# Substitutions in a minibinder against NikR

The target is NikR, a nickel-responsive transcriptional regulator from Pseudomonadota.

Target sequence: MQRITISIDDDLLDTIDRLSARRGYASRSEALRDIVREAVTREQSAEAEDAPCLATLTYVYEHETRDLASRLTRAQHHRHDLSVATLHVHVDEHECLEVAVLKGSVREVTTFADGVTTQRGVRLGALQIVPAVGHAGHAHDHQT

Starting minibinder sequence: EDFPEDPYISLPLSYDGRYYTVFYNFRDRRIYIYHAEGDRLRRLKPSEPEFEELERLFREYFGL

Modelled complex:
């Protein structure tokens, strides 16, 4: 174990002390070690979100929500770099099922999926992420 | 009309530096092509020069 000495602003030290009290750390050193560990873990998760992937986004919506279908079409047109293809079928006289195949970074695909599944009238939203099987020499081609 | 019972597939295709959304309607077996103009999607008419090439690219993509 190595020892270090750091200079820290009084306000930041107060913040660390409040966090330590809330989380039950026995020392400032323990709090700092845990904060650094959490930051490293968060950075590693962000790097995974930049990873390329394939995904399917499945959802159901009511047919009468016509401006929703137009918005979804425009969103896919705007993000044509993510869109591979979309299958649309009717479940019954009132509801439609769509399956969108997406290709992009995990972050981009997840953000797009959140924009769809949170829309009024969309239900049963499910995003399935399949990490892309990359091969050497292939560019990240998101077009068909 | 709308397509309340018609299944379709759609995908983006590019032609001449522009992006189009191409729809294939499985019931009427026709292709519908849309291009964004500002906030709106404009339907490409079959008589427009881009239509034939985009249809060819679509059919080629699916081996049709």
């Amino acid at each position: 174990m190595q020892r270090i000495t750091i200079s820290i602003d009084d306000d930041l030290l107060d913040t660390i002390d409040r966090l330590s009290a809330r989380r039950g750390y026995a020392s400032r050193s323990e709090a700092l070690r845990d904060i650094v560990r959490e930051a490293v873990t968060r950075e590693q998760s962000a790097e995974a979100e930049d990873a390329p992937c394939l995904a399917t986004l499945t959802y159901v919506y009511e047919h009468e929500t016509r401006d929703l279908a137009s918005r979804l079409t425009r969103a896919q047109h705007h993000r044509h770099d993510l869109s591979v293809a979309t299958l649309h079928v009717h479940v019954d006289e009132h509801e439609c099922l769509e399956v969108a195949v997406l290709k992009g970074s995990v972050r981009e695909v997840t953000t797009f999926a959140d924009g769809v599944t949170t829309q009024r009238g969309v239900r049963l939203g499910a995003l399935q992420i399949v990490p892309a099987v990359g091969h050497a020499g292939h560019a990240h081609d998101h077009q068909t | 009309e709308d397509f309340p019972e018609d299944p379709y597939i759609s995908l983006p295709l590019s032609y001449d530096g522009r992006y189009y959304t191409v729809f294939y309607n499985f019931r009427d077996r026709r292709i519908y092509i849309y291009h964004a103009e500002g906030d709106r999607l404009r339907r490409l008419k079959p008589s427009e020069p881009e239509f034939e090439e985009l249809e060819r690219l679509f059919r080629e993509y699916f081996g049709l």

All structures and effects on binding described here are computed predictions, not measurements.

Trial 1. Leu13, in the binder's first strand, is changed to Gln. The leucine makes no lasting contact with the target. The substitution is predicted to leave binding essentially unchanged, and the starting design remains the parent sequence. Glutamine makes no lasting contact either, which probably explains why a polar side chain serves as well as a hydrophobic one.

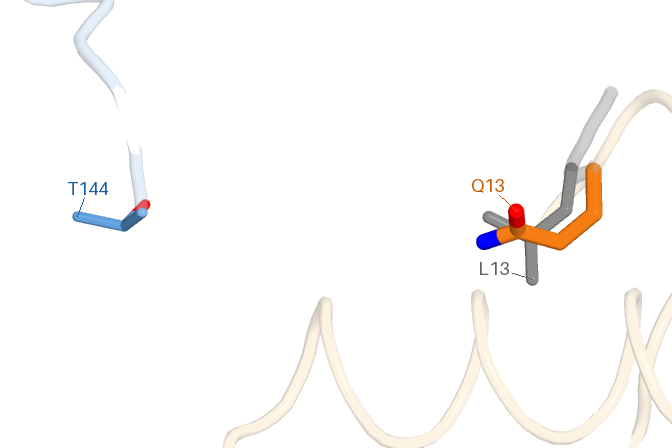
Leu13 to Gln near target Thr144, with the old side chain in gray, the new one in orange and the target in blue. These views use one predicted model apiece and draw its polar contacts as dashes; the text follows the consensus of the predictions, so the two can differ.

Trial 2. The substitution is Ile9 to Val, in the first strand, where isoleucine only grazes target Ala85, Thr86 and Leu87. Predicted binding stays about the same, so the parent is kept. Valine, also β-branched and well suited to a strand, grazes the same residues. Binder Glu5 loses its backbone hydrogen bond to target His90 at no evident cost.

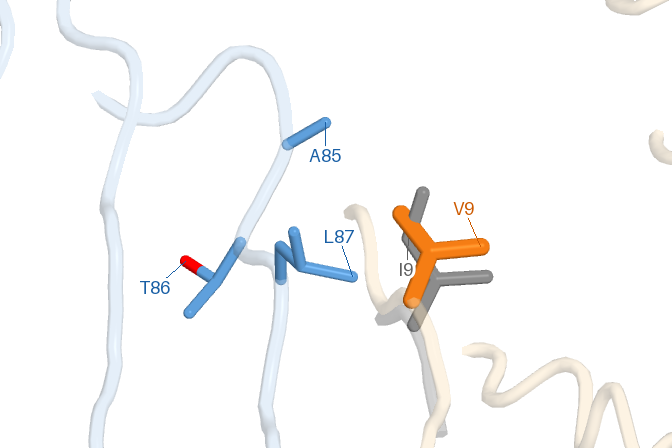
Ile9 to Val, with target Ala85, Thr86 and Leu87.

Trial 3. Pro7, in the loop leading into the first strand, becomes Asp. The proline lightly brushes target His88 and Val89. This change is predicted to improve binding, and the variant becomes the parent sequence. Asp7 packs against Val89 and hydrogen-bonds to both the backbone and the side chain of target His90. Proline has neither a backbone NH nor a polar side chain, so the new bonds plausibly account for the gain, even though binder Leu41 loses its packing on target Thr73.

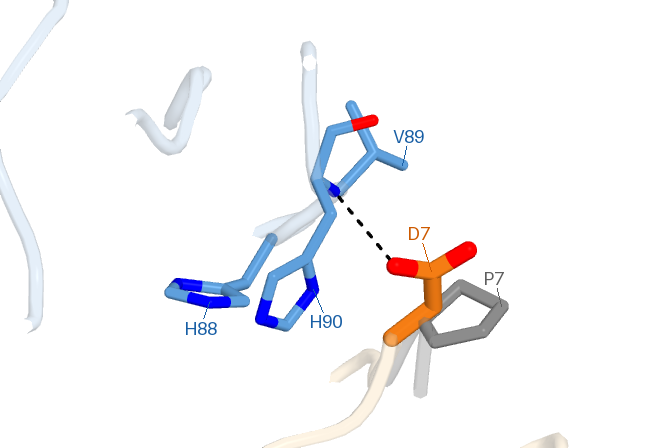
Pro7 to Asp, with target His88, Val89 and His90.

Trial 4. Glu5 to Ala, Ile9 to Ala, Ser10 to Glu and Phe23 to Arg are made together. In the parent, loop residue Glu5 hydrogen-bonds to target His63, Ile9 grazes target Thr86 and Leu87, and Ser10 pairs backbone to backbone with Thr86. Phe23, in the second strand, skims target Thr73. The set is predicted to impair binding and is discarded. Ala5 packs on target His90 instead of bonding to His63, and Ala9 reaches only Thr86. Glu10 keeps the backbone pairing, Arg23 still skims Thr73, and binder Asp39 gains a backbone hydrogen bond to target Arg74. Lost hydrophobic bulk may matter, but no single substitution can be blamed.

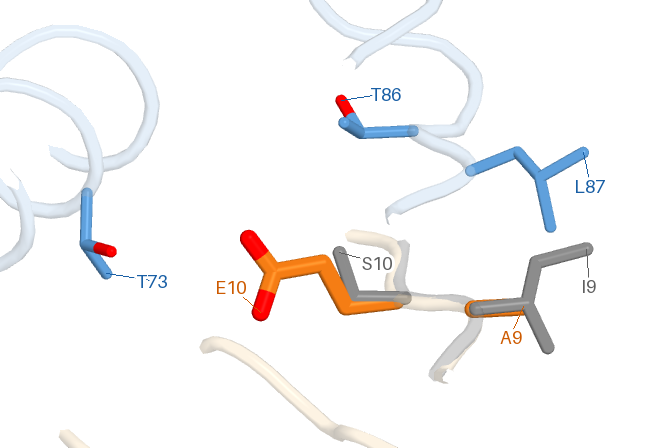
Ser10 to Glu and Ile9 to Ala, with target Thr73, Thr86 and Leu87.

Trial 5. Leu41, in the fourth strand, rests against Arg74 and His77 of the target's helix and is replaced by Met. No appreciable change in binding is predicted, and the parent stands. Methionine retains only the His77 contact, and binder Ala36 loses its backbone hydrogen bond to that histidine. A flexible hydrophobic side chain of similar size seems an adequate substitute.

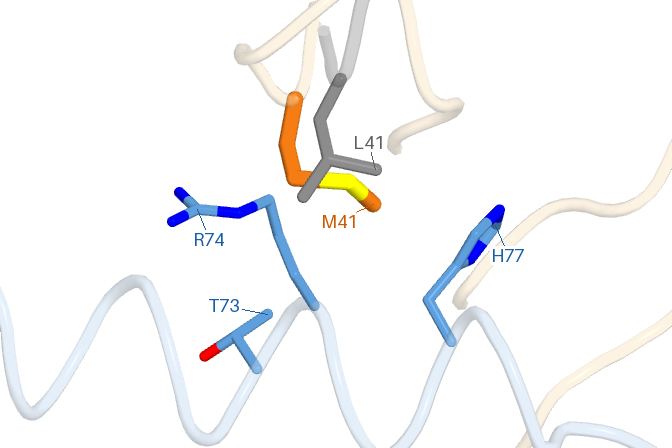
Leu41 to Met, with target Thr73, Arg74 and His77.

Trial 6. Tyr20 to Phe removes a hydroxyl from a second-strand residue that has only glancing contact with target His77. The substitution is predicted to improve binding and is carried forward. Phe20 itself makes no persistent target contact, but binder Phe3 now packs on target Ser70, and binder Ile9 on target Ala85. The benefit therefore appears indirect, perhaps arising from a small adjustment in how the binder sits.

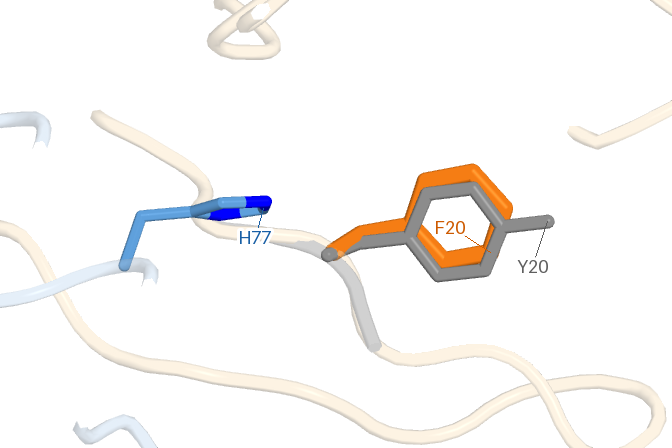
Tyr20 to Phe, with target His77.

Trial 7. Lys45, a binder loop residue with no regular target contact, is changed to Asp. The charge reversal is predicted to be about neutral for binding, and the parent is retained. Aspartate also stays clear of the target, so its charge probably has little to act on.

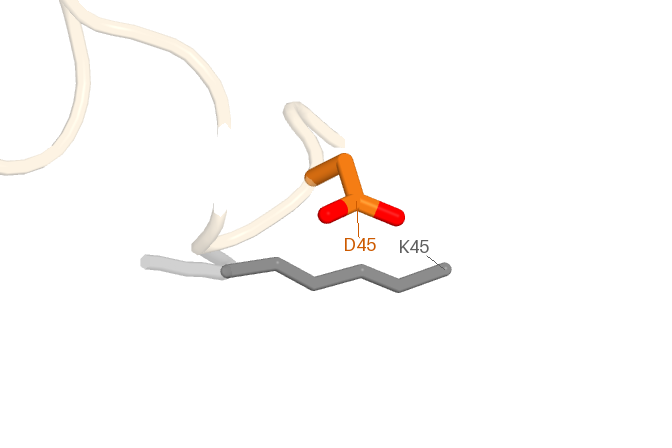
Lys45 to Asp, with the old binder laid onto the new pose and no target residue near enough to draw.

Trial 8. Tyr8, in the first strand, becomes Gln. The tyrosine pairs backbone to backbone with target His88, forms a further hydrogen bond to it and packs against it. Binding is predicted to be severely impaired, and the variant is rejected. No reliable bound arrangement emerges, so new contacts cannot be assigned. Glutamine could in principle make the same backbone bonds, which suggests that the aromatic side chain helps hold the strands together.

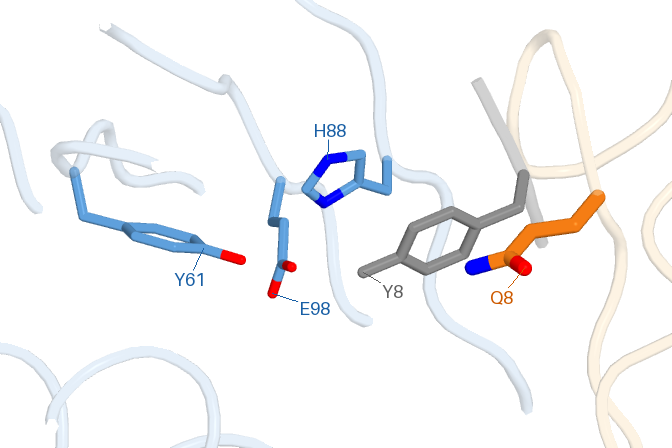
Tyr8 to Gln, with the variant laid onto the earlier design's pose beside target Tyr61, His88 and Glu98.

Trial 9. The substitution is Asp39 to Leu, in a binder loop that just reaches target Arg74. It is predicted to impair binding and is not kept. Leucine finds no stable contact, the binder shifts, and the packing of Phe3 on target Ser70 and of Ile9 on target Ala85 disappears. Aspartate may support the loop's shape or offer a favorable charge near the arginine.

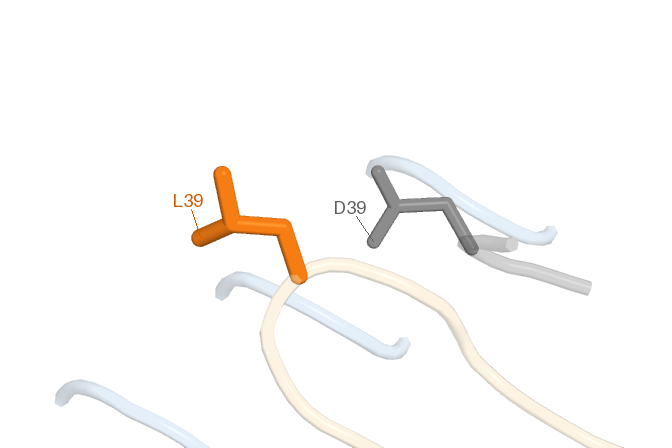
Asp39 to Leu, with the old binder laid onto the new pose and no target residue near enough to draw.

Trial 10. This trial combines Pro4 to Ser, Glu5 to Arg, Ile9 to Asp and Tyr19 to Thr. Loop residue Pro4 has no steady partner on the target, while Glu5 makes a backbone hydrogen bond to target His90. Ile9 packs on target Ala85, and second-strand Tyr19 on target His80. Together the substitutions are predicted to impair binding greatly, and the parent stays. The complex cannot be modelled with confidence. Placing a charge against Ala85 is one possible cause, but the effects cannot be separated.

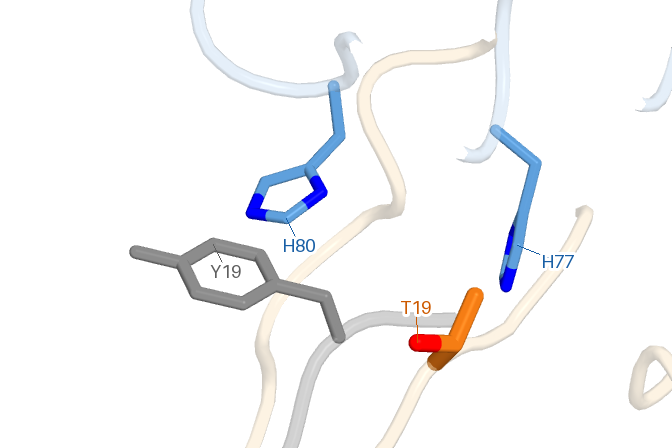
Tyr19 to Thr, with the variant laid onto the earlier design's pose beside target His77 and His80.

Trial 11. Tyr19, which lies against His80 of the target's helix, is changed to Lys. The prediction is for impaired binding, so tyrosine is retained. Lysine still packs on His80, and binder Phe20 gains a backbone hydrogen bond to it. A flexible chain may nevertheless be a poorer partner for the histidine ring than a flat aromatic surface.

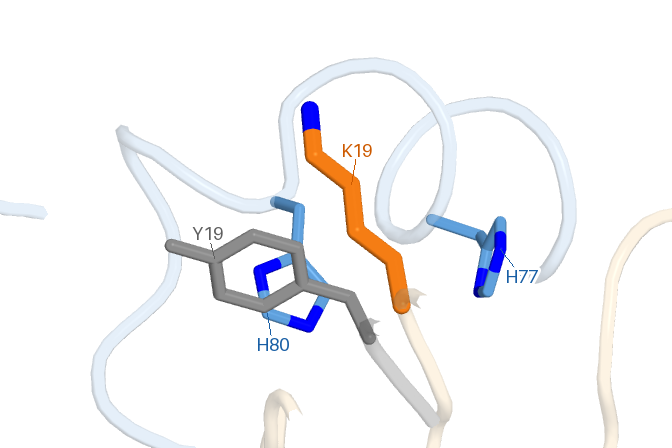
Tyr19 to Lys, with target His77 and His80.

Trial 12. The substitutions are Asp7 to Pro, His35 to Val, Ala36 to Leu and Tyr61 to Phe. Asp7 packs on target Val89 and hydrogen-bonds to target His90, and Ala36, in the third strand, packs on target His77. Neither its neighbor His35 nor Tyr61, in the binder's helix, holds a target contact. A large impairment of binding is predicted, and the set is dropped. The variant has no dependable docked structure. Proline cannot make the aspartate's bonds, but the starting design docks with Pro7, so the other substitutions probably contribute.

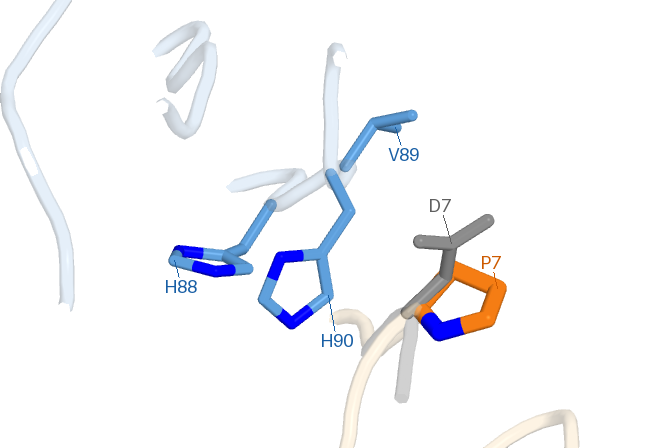
Asp7 to Pro, with target His88, Val89 and His90.

Trial 13. Ile9 to His, Pro12 to Ser, Phe23 to Asn and Asp39 to Ala are introduced at once. Ile9 packs on target Ala85, first-strand Pro12 on target His80 and Ser83, and Phe23 on target Thr73, while Asp39 brushes target Arg74. This combination is predicted to impair binding sharply and is not adopted. The binder's placement becomes uncertain. Making several packing residues polar may strip away too much hydrophobic surface, although their individual shares are unknown.

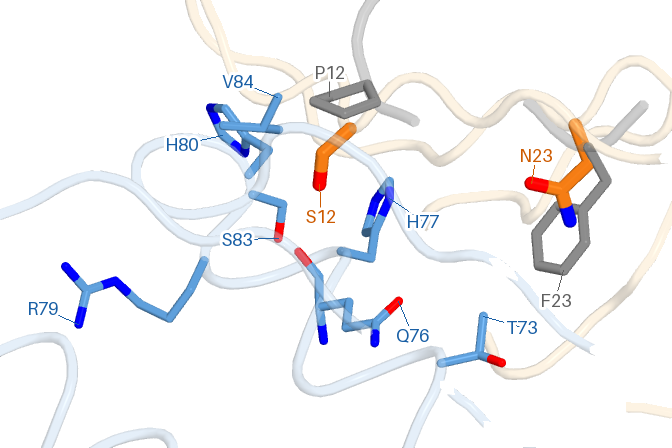
Pro12 to Ser and Phe23 to Asn, with the variant laid onto the earlier design's pose near target Thr73, His77, His80 and Ser83.

Trial 14. Tyr19 to Thr is now made alone, replacing the ring that packs on target His80. It is predicted to impair binding, and the parent is unchanged. Threonine packs on target His77 and His80 and hydrogen-bonds to the latter, while binder Tyr8 gains a hydrogen bond to target Glu98. However, binder Ile9 and Leu11 lose their packing on target Ala85, and binder Phe26 on target Leu87. As with lysine, added hydrogen bonds do not seem to compensate for the missing ring.

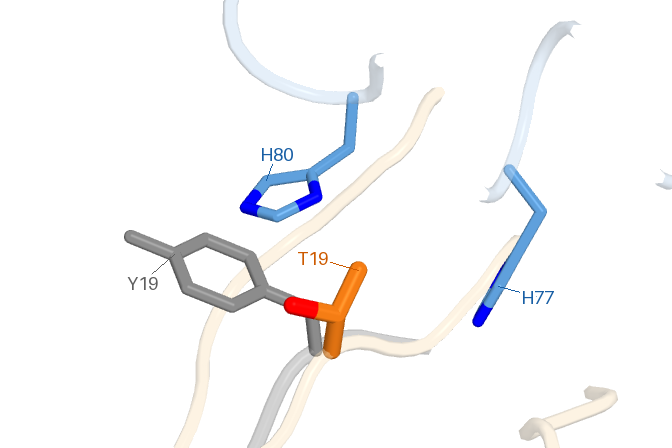
Tyr19 to Thr, with target His77 and His80.

Trial 15. Ala36, packed against target His77, becomes Val. Binding is predicted to be impaired, and alanine stays. Valine keeps the His77 contact and binder Tyr8 gains a hydrogen bond to target Glu98, but Phe3 comes away from target Ser70 and Ile9 from target Ala85. Branching so close to the backbone may nudge the binder out of its preferred position.

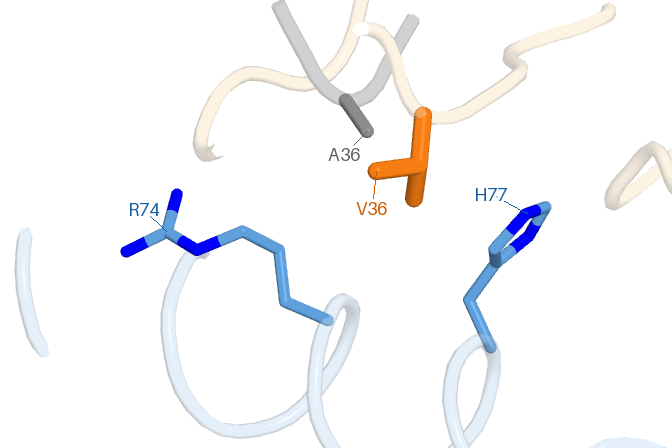
Ala36 to Val, with target Arg74 and His77.

Trial 16. Phe23 to Met, Asn25 to Ser, Ala36 to Met and Tyr61 to Ile are made together. Phe23 packs on target Thr73 and Ala36 on target His77, whereas second-strand Asn25 and helical Tyr61 have no sustained target contact. The set is predicted to improve binding greatly, and the variant becomes the parent sequence. Met36 packs on target Arg74 as well as His77, and binder Phe3 gains packing on target Ala69. Met23 only skims Thr73, and Ser25 and Ile61 remain off the interface. Unbranched methionine may fit along the helix better than valine does at position 36, but the gain can be credited only to the group.

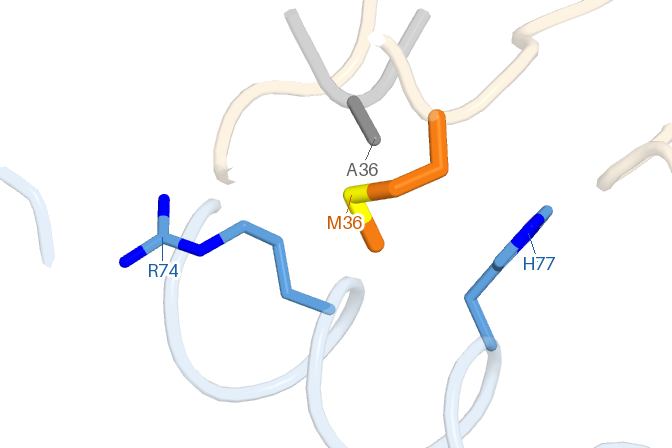
Ala36 to Met, with target Arg74 and His77.

Trial 17. Lys45 to Asp is made in the new parent, where the lysine again has no regular target contact. Predicted binding is practically unaffected, and the substitution is not carried forward. Aspartate makes no steady contact here either, consistent with a position outside the interface.

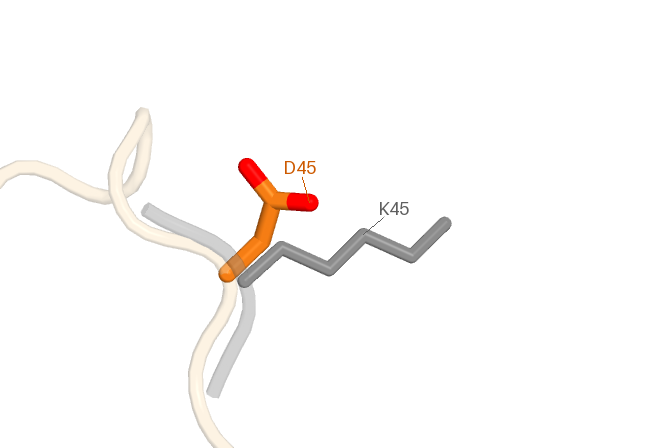
Lys45 to Asp, with no target residue near enough to draw.

The best design is the variant from trial 16, which carries Pro7 to Asp, Tyr20 to Phe, Phe23 to Met, Asn25 to Ser, Ala36 to Met and Tyr61 to Ile. It is predicted to bind far better than the starting design, with a confidently modelled interface.

Final sequence: EDFPEDDYISLPLSYDGRYFTVMYSFRDRRIYIYHMEGDRLRRLKPSEPEFEELERLFREIFGL

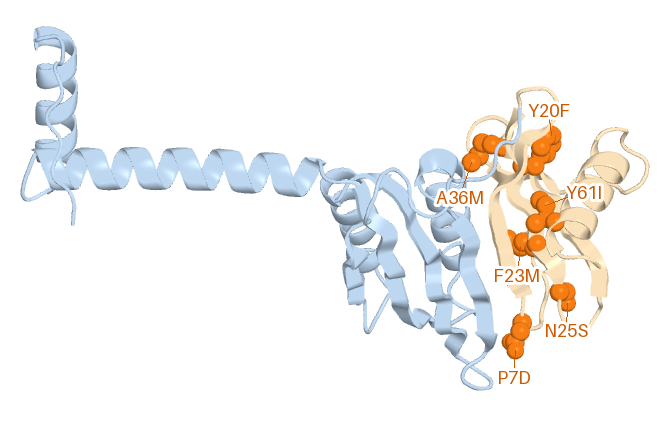
The final complex, with the target in pale blue, the binder in pale orange and side chains that differ from the start as orange spheres.

The predictions favor a binder that engages both a strand and a helix of NikR. Along the strand, binder positions 8 and 10 pair through their backbones with target His88 and Thr86. The favored side chains are tyrosine at 8 against His88, aspartate at 7 to hydrogen-bond with His90, and hydrophobic residues at 9, 11 and 26 against Ala85 and Leu87.

Along the target's helix, the favored design places Tyr19 and Pro12 against His80, and Thr21 in a hydrogen bond with His77. Binder Phe3, Met36 and Leu41 supply hydrophobic packing from Ala69 to His77, and Asp39 lies beside Arg74. Phenylalanine is preferred to tyrosine at binder position 20, apparently indirectly, while the changes tried at 13 and 45 make little difference.

The predictions argue against giving up the aromatic rings at binder positions 8 and 19, and against valine at 36 or leucine at 39. They also disfavor making several packing residues polar at once.